# A nanobody against a Bacillaceae NIPSNAP protein

Target, a NIPSNAP protein from Bacillaceae: MSQPVQVFMEYKIKEDKVGHYEEAMPAILRKLEEYEASQIHWYGAADQQRLYVEMYTVPTMAHYHEIKNLRREATNPFFGKLAHYIDGGLEKLHCWAFIQRL

Starting nanobody (VHH), numbered sequentially along the chain: QVQLVETGGGLVQPGGSLRLSCTASGFTSGSPFMYWVRQAPGKGLEWLSEINLRKGTTSYADSVKGRFTISRDNAKNTLYLQMNSLQPDDTAVYFCAKLGPSPDDPDQWFWYWGQGTQVTVSS

In silico complex, binder last:
């Protein structure tokens, strides 16, 4: 039995693409649910311009790897548009997976 | 041995239909997702459809929505793509794809592809 995985994704958005990015994100967040993500939260940093964080839970590490690889695939029809918005491209979409300790 | 094998390609007239099959073997662990992807002559990869094999949910790229249907037969470990209303711009090599861990390093994950099956739509 695998433990749930807490996923954290962090990236900066190009200065001239913030409007396009924020318009696209609600559909992307809904798409994550199809990969069994739940408890999805999307934040802009309070003290750093154009820094964004996504947090959500997935059932297994395999689910994390799936989302991570799809999010970094520029040809993906749902997630790939972010390649045009992320400062430094999809290589700067930083991903972490955590297991709750307590 | 991880292996994906596509079959069912061929020549079909515009407006016709074709069903592709993909058999997967050798996956001992991994996520429940599988995909159909195509590559037209001189173009990049186009991700067409996906299925969650655990839940049975599916999704499609806008270019094929309404015309293509992804499905599975878990008893035969086979993935299908039913393609209807085919047009010349559907001409491509079609691949099934699956993400899985490396046999040498379970912390490294790779896309596994079949050899592809050619679909040609012409008069």
């Amino acid at each position: 039995m695998s433990q749930p995985v807490q996923v954290f994704m962090e990236y900066k958005i190009k200065e001239d693409k913030v409007g396009h990015y924020e318009e696209a994100m609600p559909a992307i967040l809904r798409k994550l649910e199809e990969y069994e993500a739940s408890q999805i939260h999307w934040y802009g940093a309070a003290d750093q311009q154009r820094l964004y964080v996504e947090m959500y839970t997935v059932p297994t590490m395999a689910h994390y790897h799936e989302i991570k690889n799809l999010r970094r695939e520029a040809t993906n029809p749902f997630f790939g548009k972010l390649a045009h918005y992320i400062d430094g491209g999809l290589e700067k979409l930083h991903c972490w997976a955590f297991i709750q300790r307590l | 041995q991880v292996q994906l094998v596509e079959t069912g390609g061929g020549l079909v007239q515009p407006g016709g239909s074709l069903r592709l099959s993909c058999t997967a073997s050798g996956f001992t662990s991994g996520s429940p997702f599988m995909y159909w992807v195509r590559q037209a002559p001189g173009k990049g990869l186009e991700w067409l459809s996906e299925i969650n094999l655990r839940k049975g949910t599916t999704s499609y790229a806008d270019s094929v929505k309404g015309r293509f249907t992804i499905s599975r037969d878990n008893a035969k470990n086979t993935l299908y793509l039913q393609m209807n209303s085919l047009q010349p711009d559907d001409t491509a090599v079609y691949f099934c794809a699956k993400l899985g861990p490396s046999p040498d390093d379970p912390d490294q994950w790779f896309w596994y592809w079949g050899q592809g099956t050619q679909v040609t739509v012409s008069s």

All structures and binding outcomes here are computed predictions, and none has been measured in an experiment.

## CDR3 against the target helix

Does the binder replacement L99→S compromise binding?

Prediction: Yes, severely. In the starting design, which is the first reference, binder L99 rests against H65, E66 and N69 on a target helix. With serine, the nanobody cannot be placed on the target with confidence. A small polar side chain probably lacks the nonpolar surface needed to cover this stretch, and the mutant is set aside.

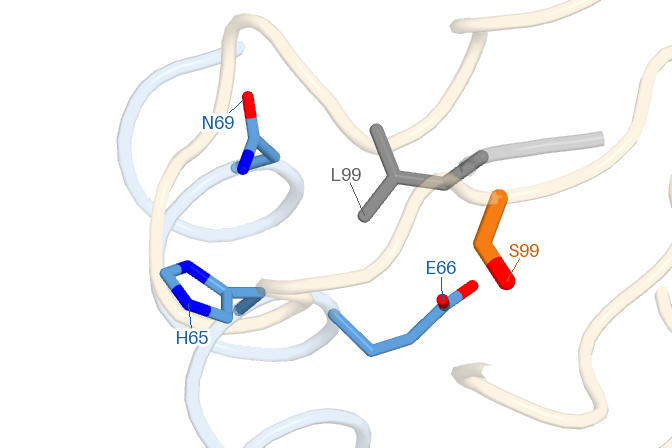
L99→S laid onto the reference pose, with the old side chain in gray, the new one in orange and target H65, E66 and N69 in blue. Only one of the repeated predictions is pictured each time, with dashes for its possible hydrogen bonds; the text goes by what most predictions agree on, which may be fewer bonds.

Is W109→T something I'd regret ordering, binding-wise?

Prediction: Probably, since modelled binding gets much worse. Binder W109 lies against target A62 and H65 and makes a hydrogen bond to that histidine. The mutant has no reliable binding pose. Threonine can also form hydrogen bonds, but it presumably cannot match the reach or the broad face of the indole ring. The reference keeps W109.

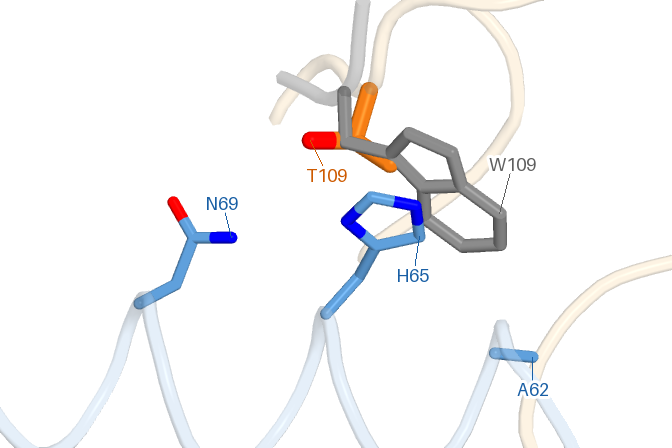
W109→T beside target A62, H65 and N69.

## Polar contacts from CDR1 and CDR2

How does Y35→K in the binder alter its interaction with the target?

Prediction: The interaction is greatly diminished. Binder Y35, in CDR1, hydrogen-bonds to target E66 and packs against both E66 and L70. Lysine might seem a natural partner for a glutamate, yet it yields no convincing complex. A flexible, charged chain is probably a poor substitute for a ring that covers leucine while holding a hydroxyl in position. Tyrosine stays.

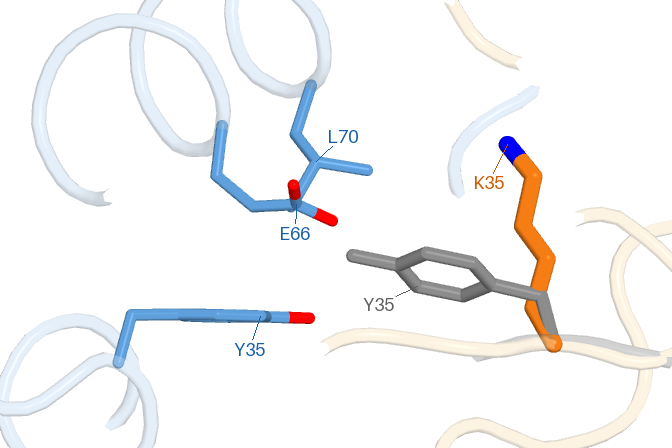
Binder Y35→K laid onto the reference pose, with target Y35, E66 and L70.

Is E50→I harmful or helpful?

Prediction: Very harmful, apparently. Binder E50, in CDR2, forms a salt bridge with target K31, and it both touches and hydrogen-bonds to target Y35. It also sits close to the like charge of target E34. Isoleucine removes that possible repulsion, but the binding pose becomes uncertain, suggesting that the polar partnerships matter more. E50 is retained.

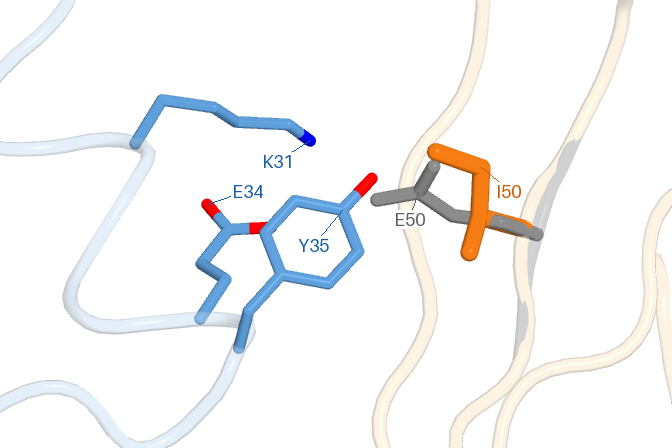
E50→I laid onto the reference pose, with target K31, E34 and Y35.

## Loop positions in CDR1 and CDR3

Does S29→F compromise binding?

Prediction: No, binding is expected to stay about the same. Neither serine nor phenylalanine makes lasting contact with the target from this CDR1 position. Elsewhere, binder S59 gains a hydrogen bond to target E34, while binder S31 stops packing against target A62 and E66. The added ring seems to find nothing to cover, and the reference is unchanged.

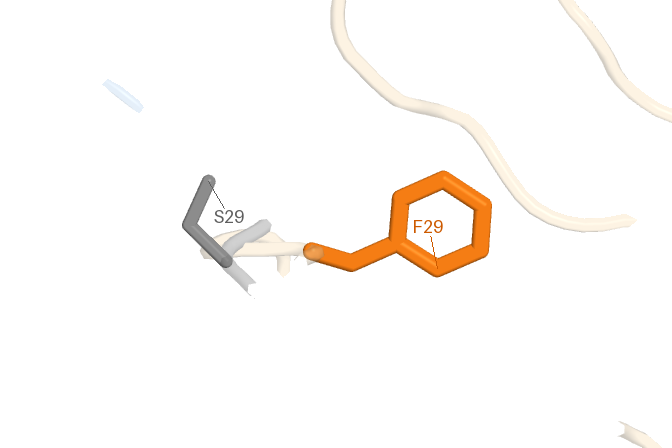
S29→F, with no target residue near enough to be drawn.

Would I regret ordering D107→N?

Prediction: Not really, as computed binding is essentially unchanged. This CDR3 residue only grazes target H65, whether it is aspartate or asparagine. The replacement keeps the shape and removes the charge, so that charge probably contributes little to the interface. It is not carried forward.

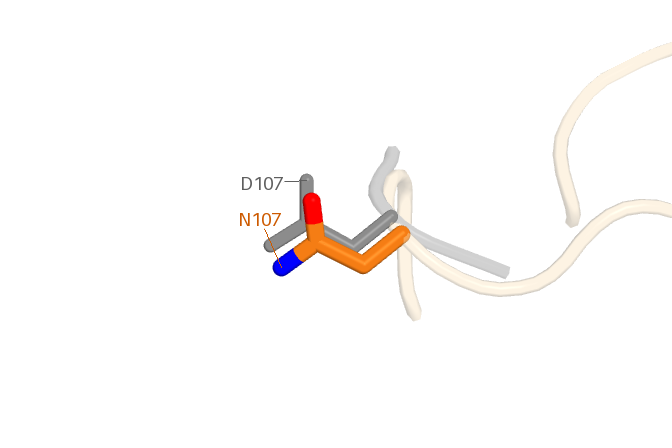
D107→N, with no target residue close enough to show.

How does P32→L alter the interaction between binder and target?

Prediction: The interaction is enhanced. Binder P32, in CDR1, only brushes target E36 and H63, whereas leucine settles against A62 and H63 on the helix. Its binder neighbor S31 gives up its packing against target A62 and E66, along with its hydrogen bond to E66. The longer nonpolar side chain appears to more than repay those losses, though freeing the backbone from proline may also help. This mutant becomes the reference.

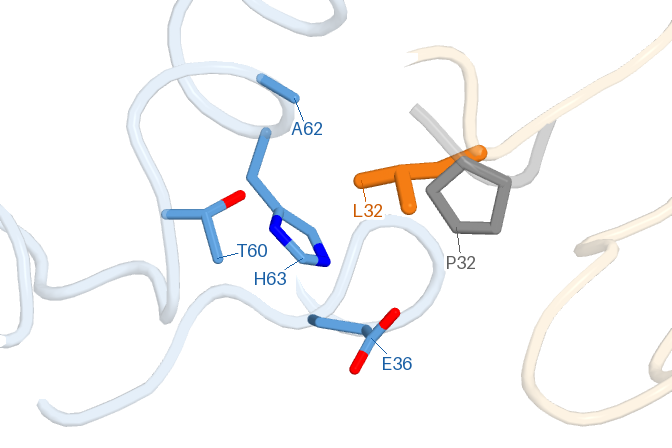
P32→L among target E36, T60, A62 and H63.

## CDR2 and target E36

Is R54→K harmful or helpful?

Prediction: Harmful, apparently, compared with the reference that now carries L32. Binder R54 forms a salt bridge with E36 in a target loop. Lysine keeps the positive charge but makes no consistent target contact. Binder K55 picks up a salt bridge to E36, which does not make up the difference. Arginine's longer reach and forked tip probably suit this geometry better, and R54 stays.

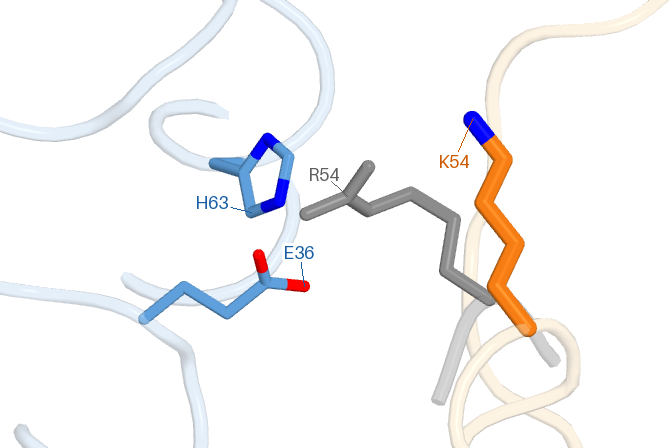
R54→K near target E36 and H63.

Does N52→S compromise binding?

Prediction: No, modelled binding is more or less intact. Binder N52 hydrogen-bonds to target E36, and the shorter serine has no stable contact with the target. That bond appears dispensable, perhaps because binder R54 still engages the same glutamate. With no clear gain from the replacement, the reference keeps N52.

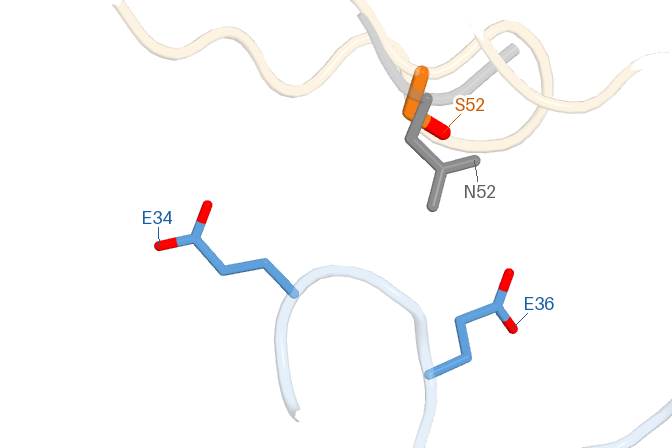
N52→S near target E34 and E36.

## CDR3 around target H65

Is L99→Y something I'd regret ordering?

Prediction: Probably, because expected binding falls sharply. Leucine fits against target H65, E66 and N69, while the tyrosine mutant has no trustworthy docked arrangement. The long, rigid ring may be too large for the space beside the helix. Together with the serine result, this suggests that both size and polarity matter here. The mutant is dropped.

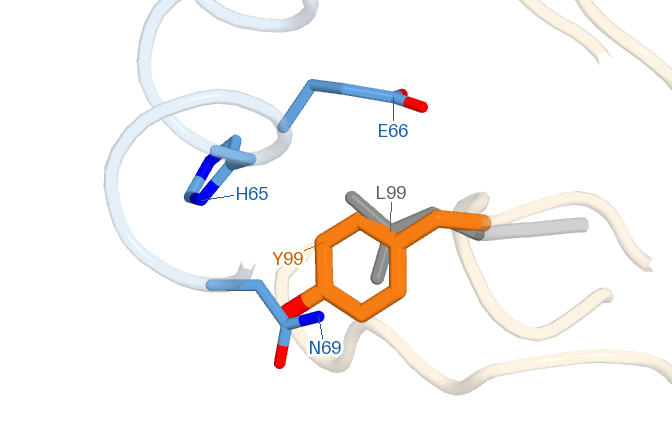
L99→Y facing target H65, E66 and N69.

What does W109→P do to the interaction?

Prediction: It greatly weakens it. Proline has neither the aromatic surface that binder W109 lays on target A62 and H65 nor a side-chain group able to hydrogen-bond to H65. It may also bend CDR3, although the modelled complex is too uncertain to show this. Since threonine also fares badly, loss of the indole is the simplest shared explanation. W109 stays.

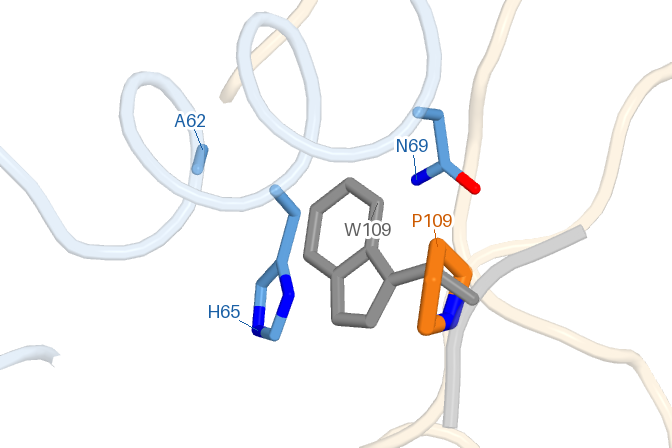
W109→P beside target A62, H65 and N69.

## The patch around target E34 and Y35

Is E50→A harmful or helpful?

Prediction: Very harmful, it seems. Alanine cannot reproduce the salt bridge from binder E50 to target K31 or the hydrogen bond to target Y35, and no dependable pose emerges. So small a residue is unlikely to clash, which points to the missing carboxylate as the problem for isoleucine too. The reference stands.

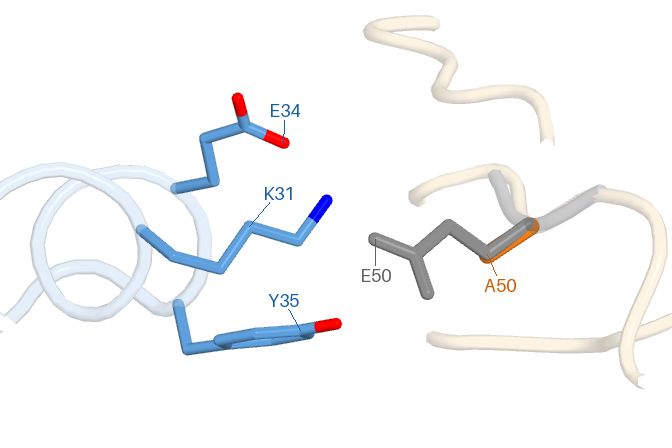
E50→A laid onto the reference pose, with target K31, E34 and Y35.

Does E50→Y compromise binding?

Prediction: Yes, badly. Tyrosine offers a hydroxyl and ample packing surface, but no negative charge to pair with target K31, and the nanobody's placement is again unresolved. Small, branched and aromatic replacements all do poorly, so the site probably depends on the charge and hydrogen bonding that glutamate supplies. E50 remains.

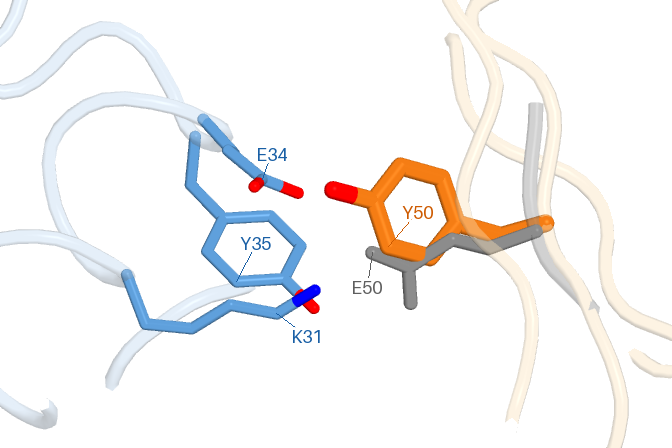
E50→Y laid onto the reference pose, with target K31, E34 and Y35.

Would I regret ordering F33→Y?

Prediction: Probably, as computed binding gets worse. Binder F33, in CDR1, packs against target Y35 and E66. Tyrosine keeps that packing and adds a hydrogen bond to the backbone of target E34. Binder K55 also gains a salt bridge to target E36, and binder W111 a hydrogen bond to target E73, while binder N52 loses its bond to E36.

These contacts do not readily explain the decline. One possibility is that stripping water from the new hydroxyl costs more than its hydrogen bond returns. The reference keeps F33.

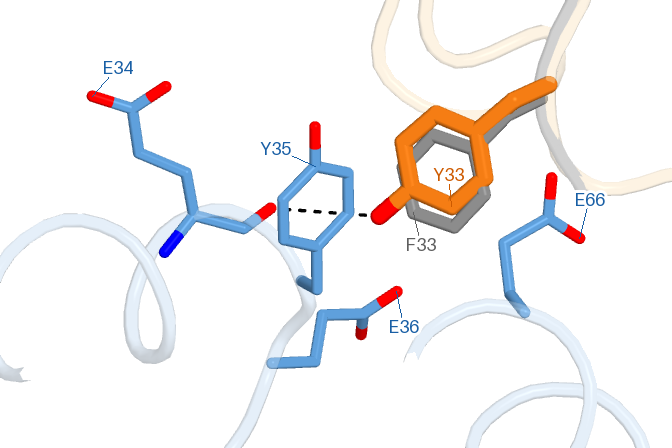
F33→Y among target E34, Y35, E36 and E66.

## Side chains facing target E66

How does L99→G alter the interaction?

Prediction: The interaction is greatly diminished. Glycine removes the whole side chain that meets target H65, E66 and N69, and the mutant finds no well-defined position on the target. It probably leaves a gap against the helix and may also loosen the base of CDR3. The replacement is not kept.

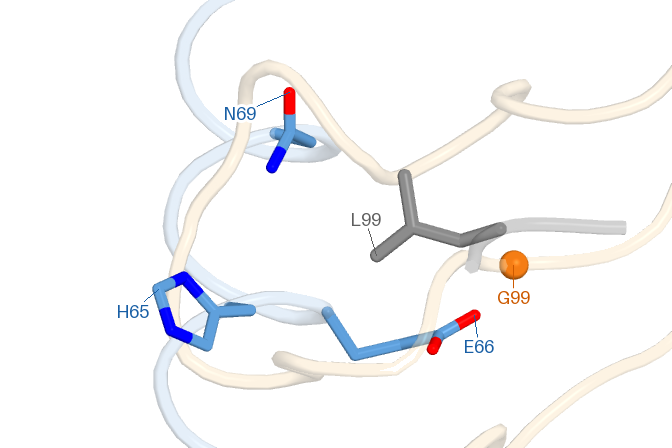
L99→G laid onto the reference pose, with target H65, E66 and N69.

Is Y35→V in the binder harmful or helpful?

Prediction: Strongly harmful, apparently. Valine is nonpolar, but it cannot hydrogen-bond to target E66 and is probably too short to cover L70 as tyrosine does. The resulting complex is too doubtful to interpret. Lysine and valine each offer only part of tyrosine's chemistry, though neither shows whether the ring or the hydroxyl matters more. Binder Y35 stays.

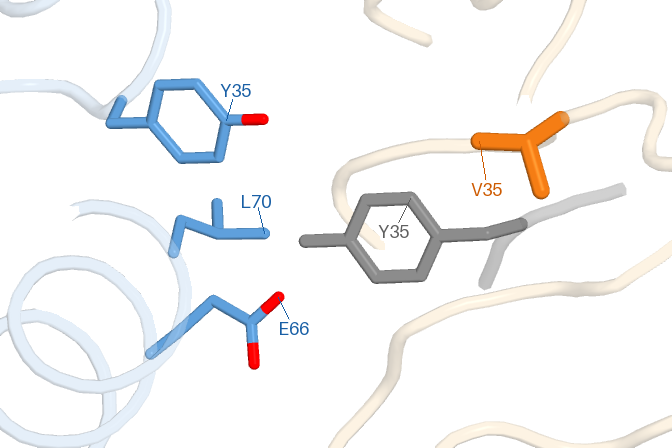
Binder Y35→V near target Y35, E66 and L70.

## CDR3 and the neighboring framework

Does P101→S compromise binding?

Prediction: No, binding comes out about the same. This CDR3 position has no persistent target contact with either residue. Proline can matter indirectly by stiffening a loop, but that restraint does not seem necessary here. The reference keeps P101.

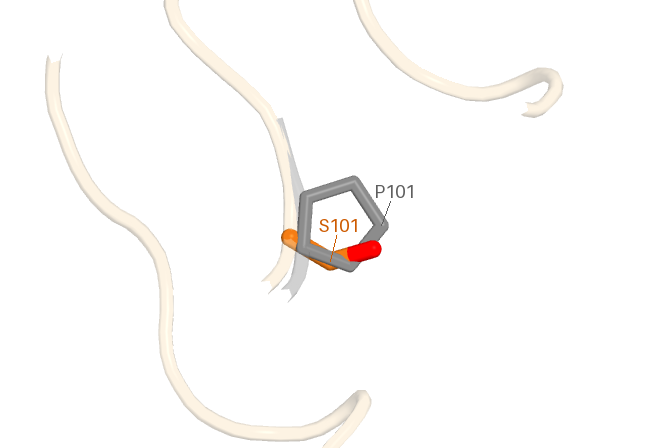
P101→S, with no target residue near enough to appear.

Is L99→V something I'd regret ordering, binding-wise?

Prediction: No, it greatly improves modelled binding. Valine still packs against target E66 and N69 but gives up leucine's contact with H65. New hydrogen bonds form elsewhere: between the backbone of binder W109 and target N69, between binder W111 and the backbone of N69, and between binder framework residue W47 and the backbone of target T75.

A plausible reading is that the shorter, branched side chain lets the surrounding binder surface settle closer while still supplying nonpolar packing. Glycine and serine would supply too little, and tyrosine would crowd the site. This mutant, carrying L32 and V99, becomes the reference.

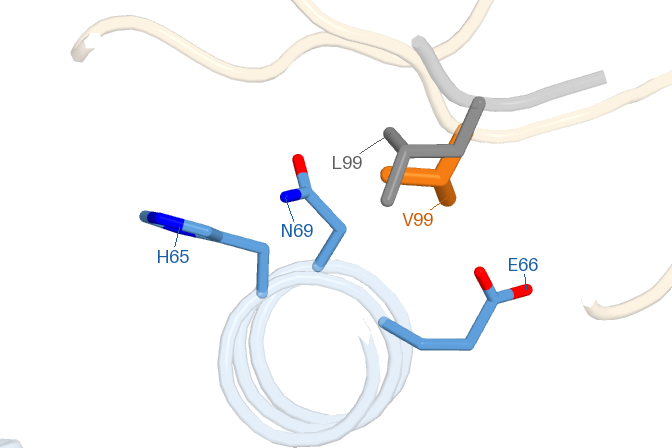
L99→V facing target H65, E66 and N69.

How does W111→S alter the interaction between binder and target?

Prediction: The interaction is much diminished. Binder W111, in CDR3, covers target N69 and L70 and hydrogen-bonds to the N69 backbone. Serine makes hydrogen bonds to target N69 and E73, but the packing disappears. The binder framework also loses contacts: L45 no longer rests on target T75, and W47 loses its packing against E73 and its bond to the T75 backbone. The large ring seems to support this whole side of the interface in a way that small polar contacts cannot. W111 stays.

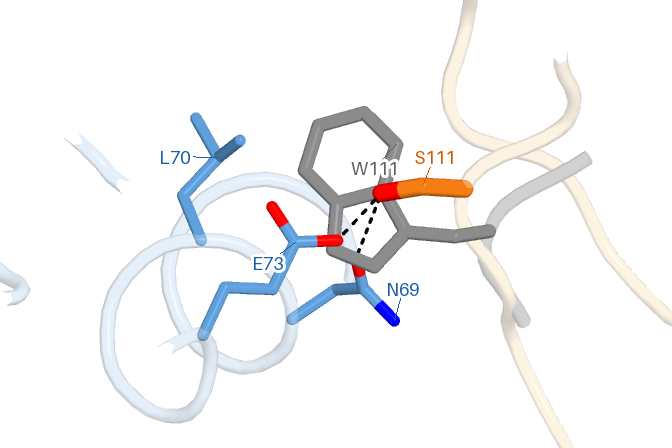
W111→S near target N69, L70 and E73.

## The interface as a whole

The best design carries P32→L/L99→V and is predicted to bind far better than the starting nanobody, with a confidently modelled interface.

Its sequence is: QVQLVETGGGLVQPGGSLRLSCTASGFTSGSLFMYWVRQAPGKGLEWLSEINLRKGTTSYADSVKGRFTISRDNAKNTLYLQMNSLQPDDTAVYFCAKVGPSPDDPDQWFWYWGQGTQVTVSS

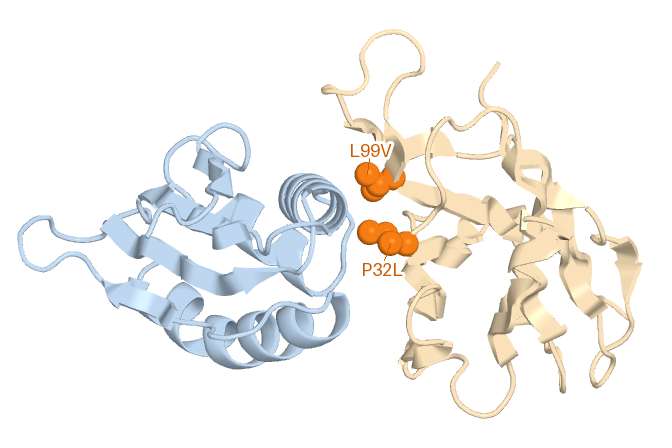
The whole final complex, with the target in pale blue, the binder in pale orange and the side chains changed by P32→L/L99→V as orange spheres.

The predictions favor a binder that covers the target's helical surface from A62 to L70 with closely fitted nonpolar and aromatic side chains. In CDR1, that means leucine at 32 against target A62 and H63, phenylalanine at 33 against target Y35, H63 and E66, and tyrosine at 35 to bond with E66 and cover L70. In CDR3, it means a compact valine at 99 and tryptophans at 109 and 111, which combine broad packing with hydrogen bonds to target H65 and N69.

Around the target's K31 to E36 segment, the predictions favor complementary charges: glutamate at binder position 50 for target K31 and Y35, and arginine at 54 for target E36. Binder framework residues L45 and W47 meet the target loop around T75, although no mutant tests them directly. The replacements tried at binder positions 29, 52, 101 and 107 make little computed difference.

The predictions argue against shrinking binder Y35, W109 or W111, removing the carboxylate at 50, or placing glycine, serine or a bulky ring at 99. Even the conservative replacements R54→K and F33→Y lower expected binding, so keeping a charge or adding a hydrogen bond is not enough on its own for this target.